# Side-chain substitutions in a nanobody directed at GTP cyclohydrolase-2

The site on GTP cyclohydrolase-2 from Nocardia cyriacigeorgica poses a problem of chemical recognition. It consists largely of aliphatic side chains, threonines and a proline-rich loop, with few charged groups. A binder must cover this mostly nonpolar surface while accommodating the polar backbone exposed within it.

Target sequence: MSTGLLVGLDASAHRLRRRGQDITVRVAELTDHDGRCTGHLLVIGTPTAGALVRLQFRCLYADLGWDDTKSSNRLTMALDRIQVAGSGVLVYVEQDGRGHGLIGLARHLHNTQHPESPRVAAELPDLRCYRQAAAAVATLGLGSVRLLTDNPAKIAALLRAGVHVTPISLTHHTPTATDTPSAKATVQDPPPLSARSRIER

Starting nanobody (VHH) sequence: EVQLVESGGGLVQPGGSLRLSCVGSGRMDDVSVMGWYRQAPGQEPEFLARINLVGIAEYADSVKGRFTISRDLAKSTVYLQMDYLKPEDTAVYYCNAYFVLHKTNAWGQGTQVTVSS

Predicted starting complex, target first:
């Protein structure tokens, strides 16, 4: 699976205006093994070790501005925090409806809103794949991040990709990050060159 | 499979400058960090500098202020500008690429830098 980060990142640098401030952005495309776009990675400002990171999954209803979705509020909150910090990373992934697609979400909402329907879970089960987004973040070489999420699956995906993760809740009831790990915290130093030709003992 | 080829080494007088280049080929899409190491005869390899995809560089204290790492992502190339060279900078200089996802390294064959009167 290729992230595409190497090819386009520096050449994509540009400024956007948000809440009265210019924000420098660089963009990379995420692609699957067939070359299809599966999302984008945005580097905001110049993030270092311990950067704020948001993994966001597309929600068409949120994009249209409807209040019934949680995703719109969480994206806005994450972007506000990244903007206040001056830098961060946003990964935006094309997996609508928690991986069920928009139709799956629509059917779920229908069932929760109609008393005559079969009883269904309060939340749509999460079928999203976090692996590609986590790999994209790891490839940036930051070593450690502060991940804006309440979802354990997102945390686990980054840990599996070799990134040191400090979770940060978008609500106010989780602990805040208490340290700023160095860029070397999770990246292993290369082995000594003398070891590359070592014959068994 | 990744190949790294260093160039730009040579003989220089104390106080002089050299610019090393390292060109990567092959599967460079997943490279996270590129950097430079050196090894003098009878010594362990020494870290000098590294740079990640977002452009953040780190330097060993021994070369900070004299050496500058940079990169050109479109050319899969990393550079080491070495200024105010001293005889103790004499070594073979190696390029390294690190792949965080695979926890693997690629190494170049090295280029000799000799600083002598």
């Amino acid at each position: 699976m290729s992230t595409g980060l190497l090819v386009g990142l520096d050449a994509s640098a540009h400024r956007l205006r948000r809440r009265g401030q210019d924000i420098t952005v660089r963009v990379a495309e995420l692609t699957d093994h067939d070359g299809r776009c599966t999302g984008h990675l945005l580097v905001i400002g110049t993030p270092t070790a311990g950067a704020l990171v948001r993994l966001q999954f597309r929600c068409l209803y949120a994009d249209l501005g409807w209040d019934d979705t949680k995703s719109s509020n969480r994206l806005t909150m994450a972007l506000d925090r990244i903007q206040v910090a001056g830098s961060g990373v946003l990964v935006y992934v094309e997996q609508d409806g928690r991986g069920h697609g928009l139709i799956g979400l629509a059917r779920h909402l229908h069932n929760t809103q109609h008393p005559e329907s079969p009883r269904v879970a309060a939340e749509l089960p999460d079928l999203r794949c976090y692996r590609q987004a986590a790999a994209a973040v790891a490839t940036l070489g930051l070593g450690s991040v502060r991940l804006l999420t309440d979802n354990p699956a997102k945390i686990a995906a980054l840990l599996r990709a070799g990134v040191h993760v400090t979770p940060i809740s978008l609500t106010h009831h989780t602990p805040t990050a208490t340290d700023t790990p160095s860029a070397k915290a999770t990246v292993q130093d290369p082995p000594p060159l003398s070891a590359r030709s070592r014959i068994e003992r | 499979e990744v190949q790294l080829v260093e160039s730009g080494g040579g003989l220089v007088q104390p106080g002089g400058s050299l610019r090393l280049s390292c060109v990567g080929s092959g599967r460079m899409d997943d490279v996270s960090v590129m950097g430079w190491y050196r090894q003098a005869p009878g010594q362990e390899p020494e870290f000098l500098a590294r740079i990640n995809l977002v452009g953040i560089a780190e330097y060993a204290d021994s070369v900070k202020g004299r050496f500058t790492i940079s990169r050109d992502l479109a050319k899969s190339t990393v550079y080491l500008q070495m200024d105010y060279l001293k005889p103790e900078d004499t070594a073979v200089y190696y390029c390294n690429a690190y792949f965080v996802l695979h926890k693997t390294n690629a190494w170049g064959q090295g280029t000799q830098v000799t600083v002598s009167s």

Numbering is sequential along each chain and follows no antibody convention. All structures here are computed models, and the binding outcomes are predictions drawn from them rather than measurements.

In the starting complex, binder S32 in CDR1 and N52 in CDR2 hydrogen-bond to the backbone of target T139 and G141, respectively. Binder L53 and V54 meet a nonpolar patch around target L140, and CDR3 reaches target A135 and P191. The framework contacts target P190 and L193, and forms salt bridges from its R50 to target D189 and its R71 to target D10. Each mutant is built on and compared with the baseline, the best design up to that point.

## 1. H102R

H102R, in CDR3, is predicted to improve binding. Neither histidine nor arginine holds a steady contact with the target at this position. Arginine is longer and more reliably positive, but the contacts do not explain the gain. This mutant becomes the baseline.

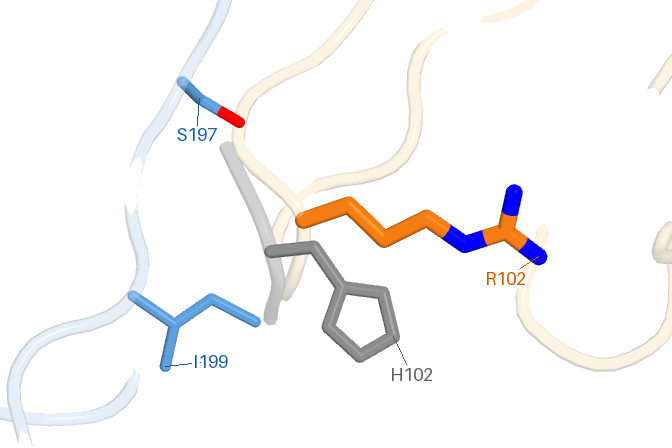
H102R is shown near target S197 and I199, with the old side chain in gray, the new one in orange and target residues in blue. In every panel, a dashed line is a polar contact in that particular model; the description keeps to bonds found in a majority of the models.

## 2. Y98S/R102S

With Y98S/R102S, both in CDR3, predicted affinity decreases. Binder Y98 rests against target P190 and P191, a favorable pairing of aromatic and proline rings, whereas S98 keeps no steady contact. Position 102 remains unengaged.

The pose shifts: binder I56 gains target P47, but binder V33 and R50 lose target V187, and the salt bridge from R50 to target D189 breaks. Removing the ring is a plausible cause, although the loss of R102 may also matter. The baseline is retained.

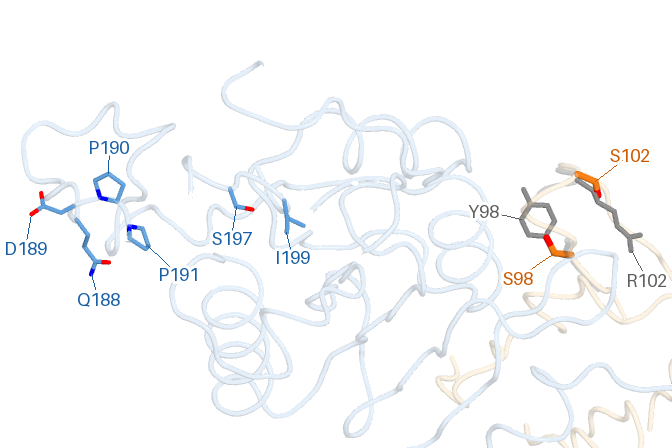
Y98S/R102S is shown with target Q188, D189, P190, P191, S197 and I199.

## 3. V100P/R102K

The CDR3 pair V100P/R102K is predicted to impair binding severely. In the baseline, binder V100 touches target A138 and R102 has no steady partner. The mutant cannot be placed on the target with confidence, so its contacts are unknown. Lysine preserves the charge, while proline restricts the backbone and removes an amide hydrogen. A distorted loop is therefore a reasonable, untested inference. Neither substitution is kept.

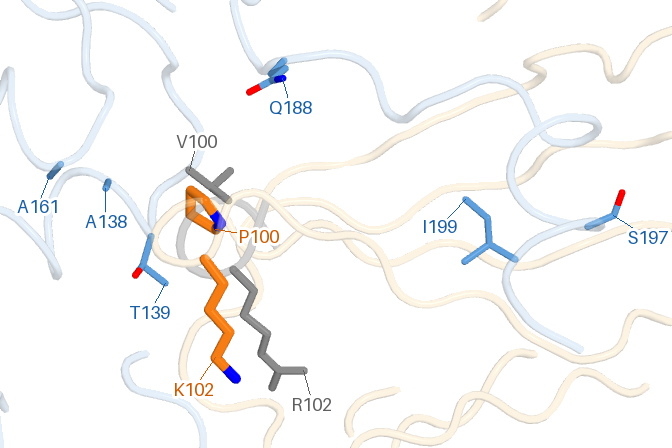
V100P/R102K is shown with target A138, T139, A161, Q188, S197 and I199.

## 4. V100F

The predicted effect of V100F alone is strongly negative. Binder V100 contacts target A138, and the larger phenylalanine extends this to target G162 and Q188. The added contacts thus bring no predicted benefit. The ring may be poorly accommodated beside target Q188 in this particular complex, but the contacts do not establish a cause. Valine stays.

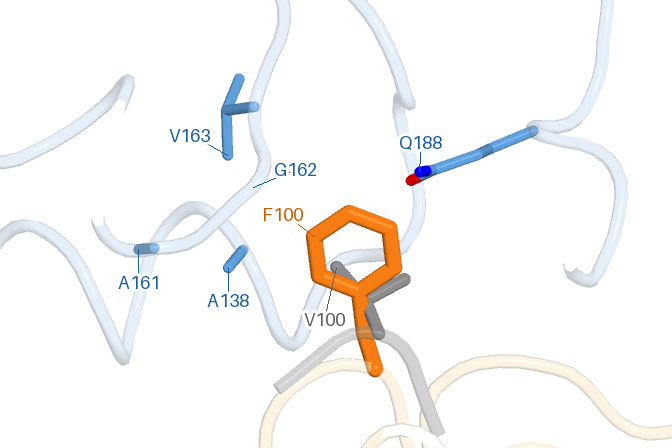
V100F is shown among target A138, A161, G162, V163 and Q188.

## 5. I56N/Y98F

I56N/Y98F is predicted to boost binding. In CDR2, binder I56 contacts target T46, T48 and V187, while the polar N56 retains only T48. In CDR3, removing the tyrosine hydroxyl preserves the ring at binder position 98, whose contact moves from target P190 and P191 to Q188. Binder V54 also gains target P47.

Asparagine may suit the threonine-bearing target loop, and CDR2 may settle more favorably against it. The two substitutions cannot be credited separately, and both enter the baseline.

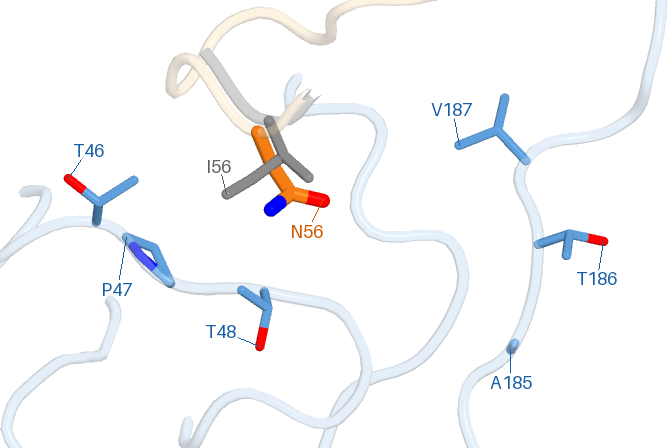
I56N is shown with target T46, P47, T48, A185, T186 and V187.

## 6. D29V/N52I

D29V/N52I is predicted to diminish binding sharply, and no reliable complex emerges. Binder D29 in CDR1 only grazes target S2 and L6. Binder N52 in CDR2 lies against target G141 and hydrogen-bonds to its backbone. Isoleucine is similar in size to asparagine, but its side chain cannot form that bond. This is the likelier source of the loss, though D29V is not excluded. The baseline stands.

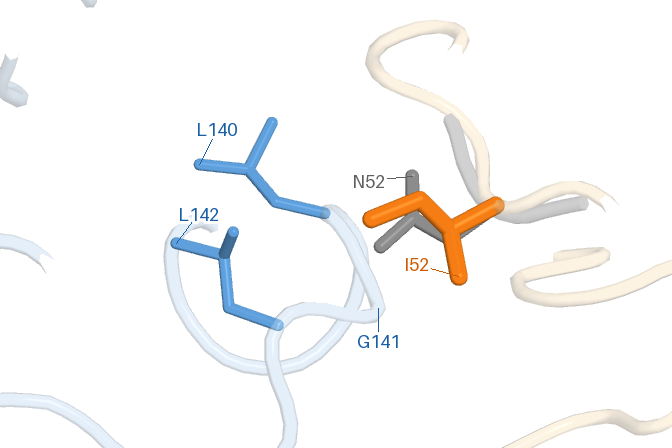
N52I is shown beside target L140, G141 and L142.

## 7. V33F/N56V

V33F/N56V leaves predicted affinity essentially unchanged. In CDR1, binder V33 contacts target V187, whereas F33 lies against target G141, where the absence of a side chain can let a ring approach the backbone. Binder V56 touches target T48, as N56 does.

Elsewhere, binder L53 loses a backbone-to-backbone hydrogen bond with target L140, and binder V54 loses target P47. Gains and losses may cancel, or both substitutions may be nearly neutral. The pair is not adopted.

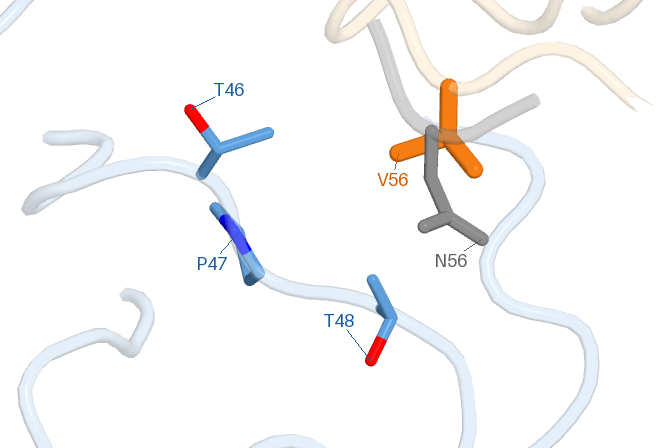
N56V is shown with target T46, P47 and T48.

## 8. D30T/V33N

For the CDR1 pair D30T/V33N, the predicted effect is negative. Binder position 30 only brushes target T139 with either side chain. N33 gives up the valine's contact with target V187 and has only marginal contact with target G141.

Binder N56 gains a hydrogen bond to the backbone of target P47, but binder S32 loses its bond to target T139 and binder V54 no longer touches P47. A small polar residue at position 33 may support CDR1 less well than a hydrophobic one, although D30T could contribute. The baseline does not change.

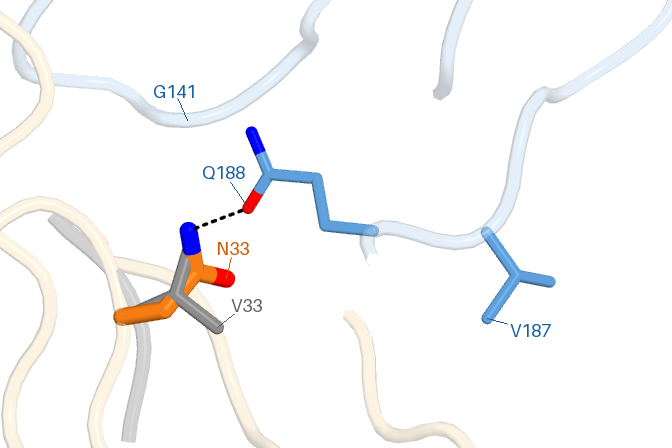
V33N is shown with target G141, V187 and Q188.

## 9. V54R/N56F

Predicted affinity decreases greatly with V54R/N56F in CDR2, and the models give no dependable binding pose. In the baseline, binder V54 nestles against target V43, P47 and L140 and forms a backbone hydrogen bond with target R26, while binder N56 touches target T48. Arginine would bring a long, positive side chain into a nonpolar patch next to another arginine. Crowding and repulsion are plausible, and the bulk of F56 may add to the problem. Both substitutions are discarded.

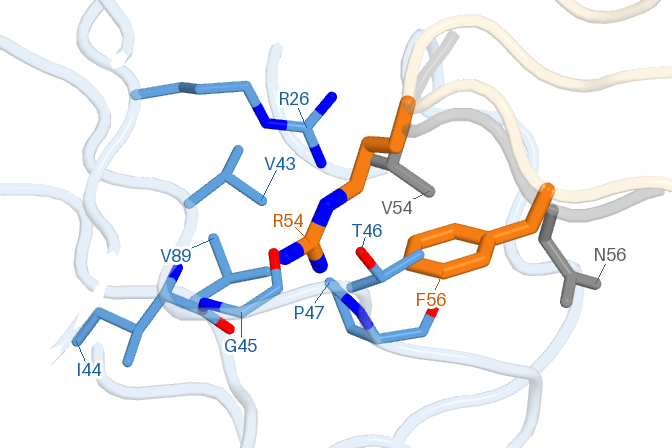
V54R/N56F is laid onto the baseline pose, with target R26, V43, I44, G45, T46, P47 and V89.

## 10. D30G/V33F

With D30G/V33F in CDR1, predicted affinity increases. Binder G30, like D30, is barely in contact with target T139. F33 again trades target V187 for G141, and binder L101 in CDR3 gains target A138.

Glycine removes a charge and frees the backbone, which may help the loop seat the ring. V33F has no net predicted effect alongside N56V in mutant 7, so the gain could reflect G30, the retention of N56 or their combination with F33. Both substitutions pass into the baseline.

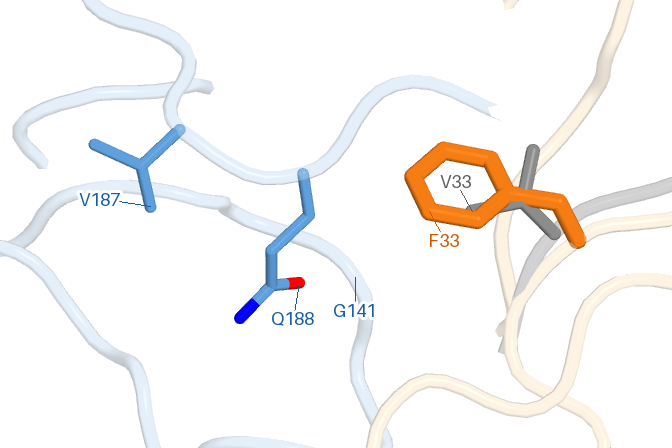
V33F is shown near target G141, V187 and Q188.

## 11. T104S

T104S, in CDR3, has a neutral predicted effect. Neither side chain engages the target steadily, so the lost methyl group has no evident role at the interface. Binder Y37 in the framework gains a contact with target L193, without a discernible benefit. Threonine is retained.

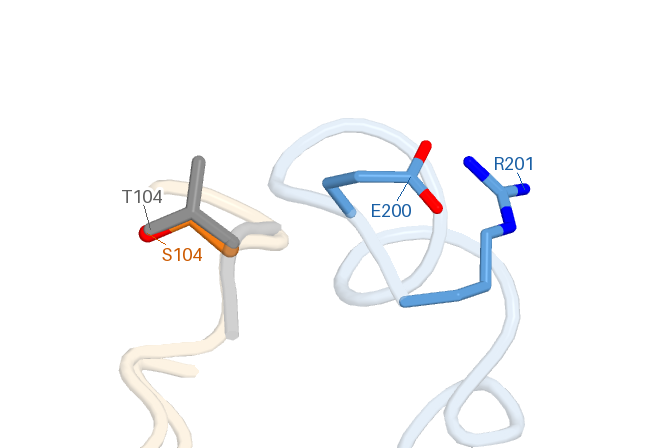
T104S is shown with target E200 and R201.

## 12. Y59F/V100F

Y59F/V100F is predicted to leave binding about the same. Binder position 59 in CDR2 has no steady target contact with either ring. Binder V100 now only skims target A138, while F100 contacts target A138 and G162.

V100F carries a large predicted penalty in mutant 4, where it also touches target Q188. The baseline has since changed at positions 30, 33, 56 and 98, which may allow the ring to fit differently, although compensation by Y59F is possible. The mutant is not carried forward.

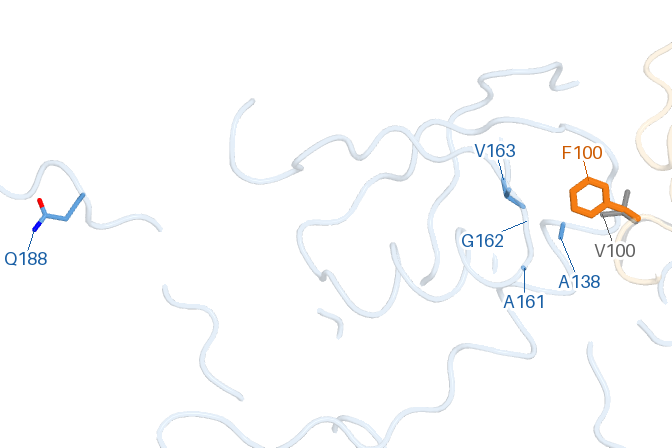
V100F is shown with target A138, A161, G162, V163 and Q188.

## 13. M28V/V54Y

M28V/V54Y is predicted to impair binding heavily, and the binder's placement becomes uncertain. Binder M28 in CDR1 has no steady target partner, whereas V54 fits against target V43, P47 and L140. Tyrosine is probably too large for that space and could displace the backbone hydrogen bond to target R26. Together with mutant 9, this suggests a size limit at position 54, though neither mutant isolates it. The baseline is kept.

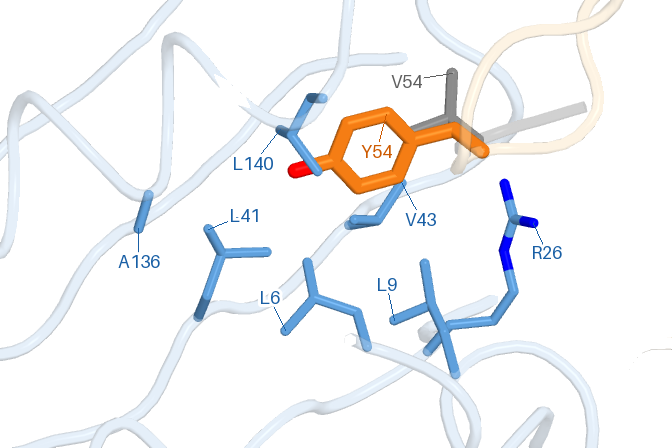
V54Y is laid onto the baseline pose, among target L6, L9, R26, L41, V43, A136 and L140.

## 14. Y59F

Y59F alone produces no appreciable change in predicted affinity. Binder position 59 makes no steady target contact with or without its hydroxyl. This makes Y59F an unlikely explanation for the tolerance of F100 in mutant 12. Tyrosine remains.

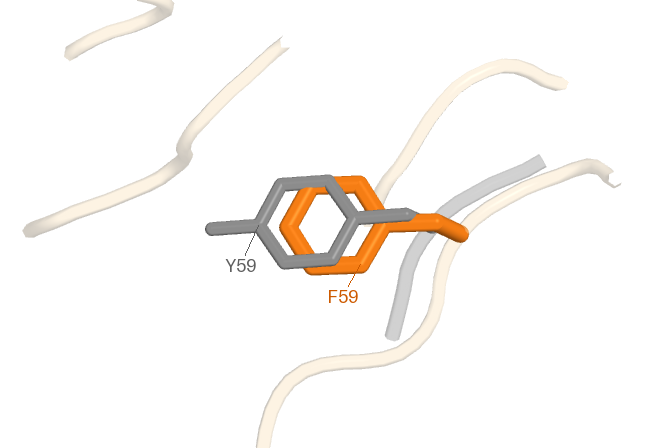
Y59F is shown with no target residue close enough to be drawn.

## 15. V31H

The predicted effect of V31H, in CDR1, is negligible. Valine and histidine both make only glancing contact with target T139, so this peripheral position appears to tolerate a larger, polar side chain. The pose shifts and binder W107 gains target P191, with no net predicted advantage. The baseline keeps V31.

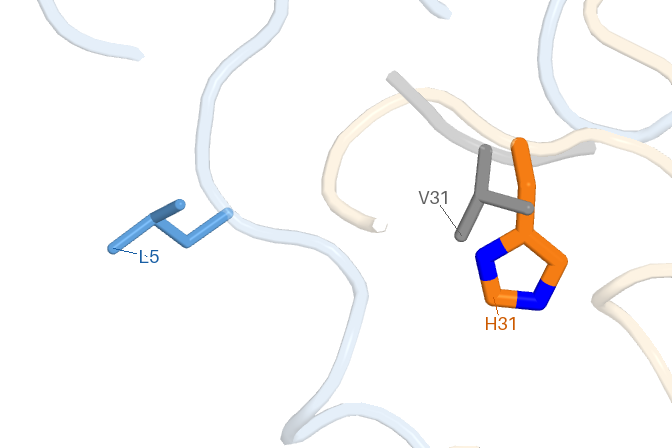
V31H is shown near target L5.

## Final design

The best design is mutant 10, which carries D30G/V33F/I56N/Y98F/H102R. Its predicted binding is far better than that of the starting nanobody, and its interface is modeled with confidence.

Final sequence: EVQLVESGGGLVQPGGSLRLSCVGSGRMDGVSFMGWYRQAPGQEPEFLARINLVGNAEYADSVKGRFTISRDLAKSTVYLQMDYLKPEDTAVYYCNAFFVLRKTNAWGQGTQVTVSS

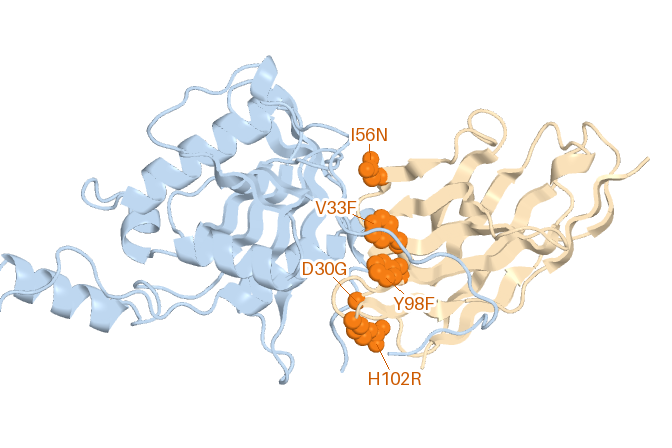
The whole final complex is shown with the target in pale blue, the binder in pale orange and the side chains that differ from the start as orange spheres.

## What the predictions favor at this site

The modeled interface centers on target T139, L140 and G141. The predictions favor small hydrogen-bonding side chains at binder positions 32 and 52 to engage that backbone, with F33 covering target G141. Aliphatic side chains suit the adjoining nonpolar surface: binder L53 against target L6, T139 and L140, and a compact V54 against target V43, P47 and L140.

Around this core, binder N56 meets target T48, L101 meets target A135 and A138, and N105 meets target P191. Framework residues P45, Y94 and W107 contact target L193, and binder R71 pairs with target D10 despite the nearby positive charge of target R26. Of these binder positions, only 56 is varied. The favored combination also includes G30, an aromatic ring at 98 and R102, although the last has no contact to explain its benefit. Binder positions 31, 59 and 104 tolerate the substitutions tried.

The predictions disfavor large or charged residues at binder position 54, loss of the polar group at 52, small polar residues at 33 and 98, and proline at 100. Each of these warnings is inferred from double mutants. Phenylalanine at 100 is neutral or strongly unfavorable depending on its background, so valine is the safer predicted choice.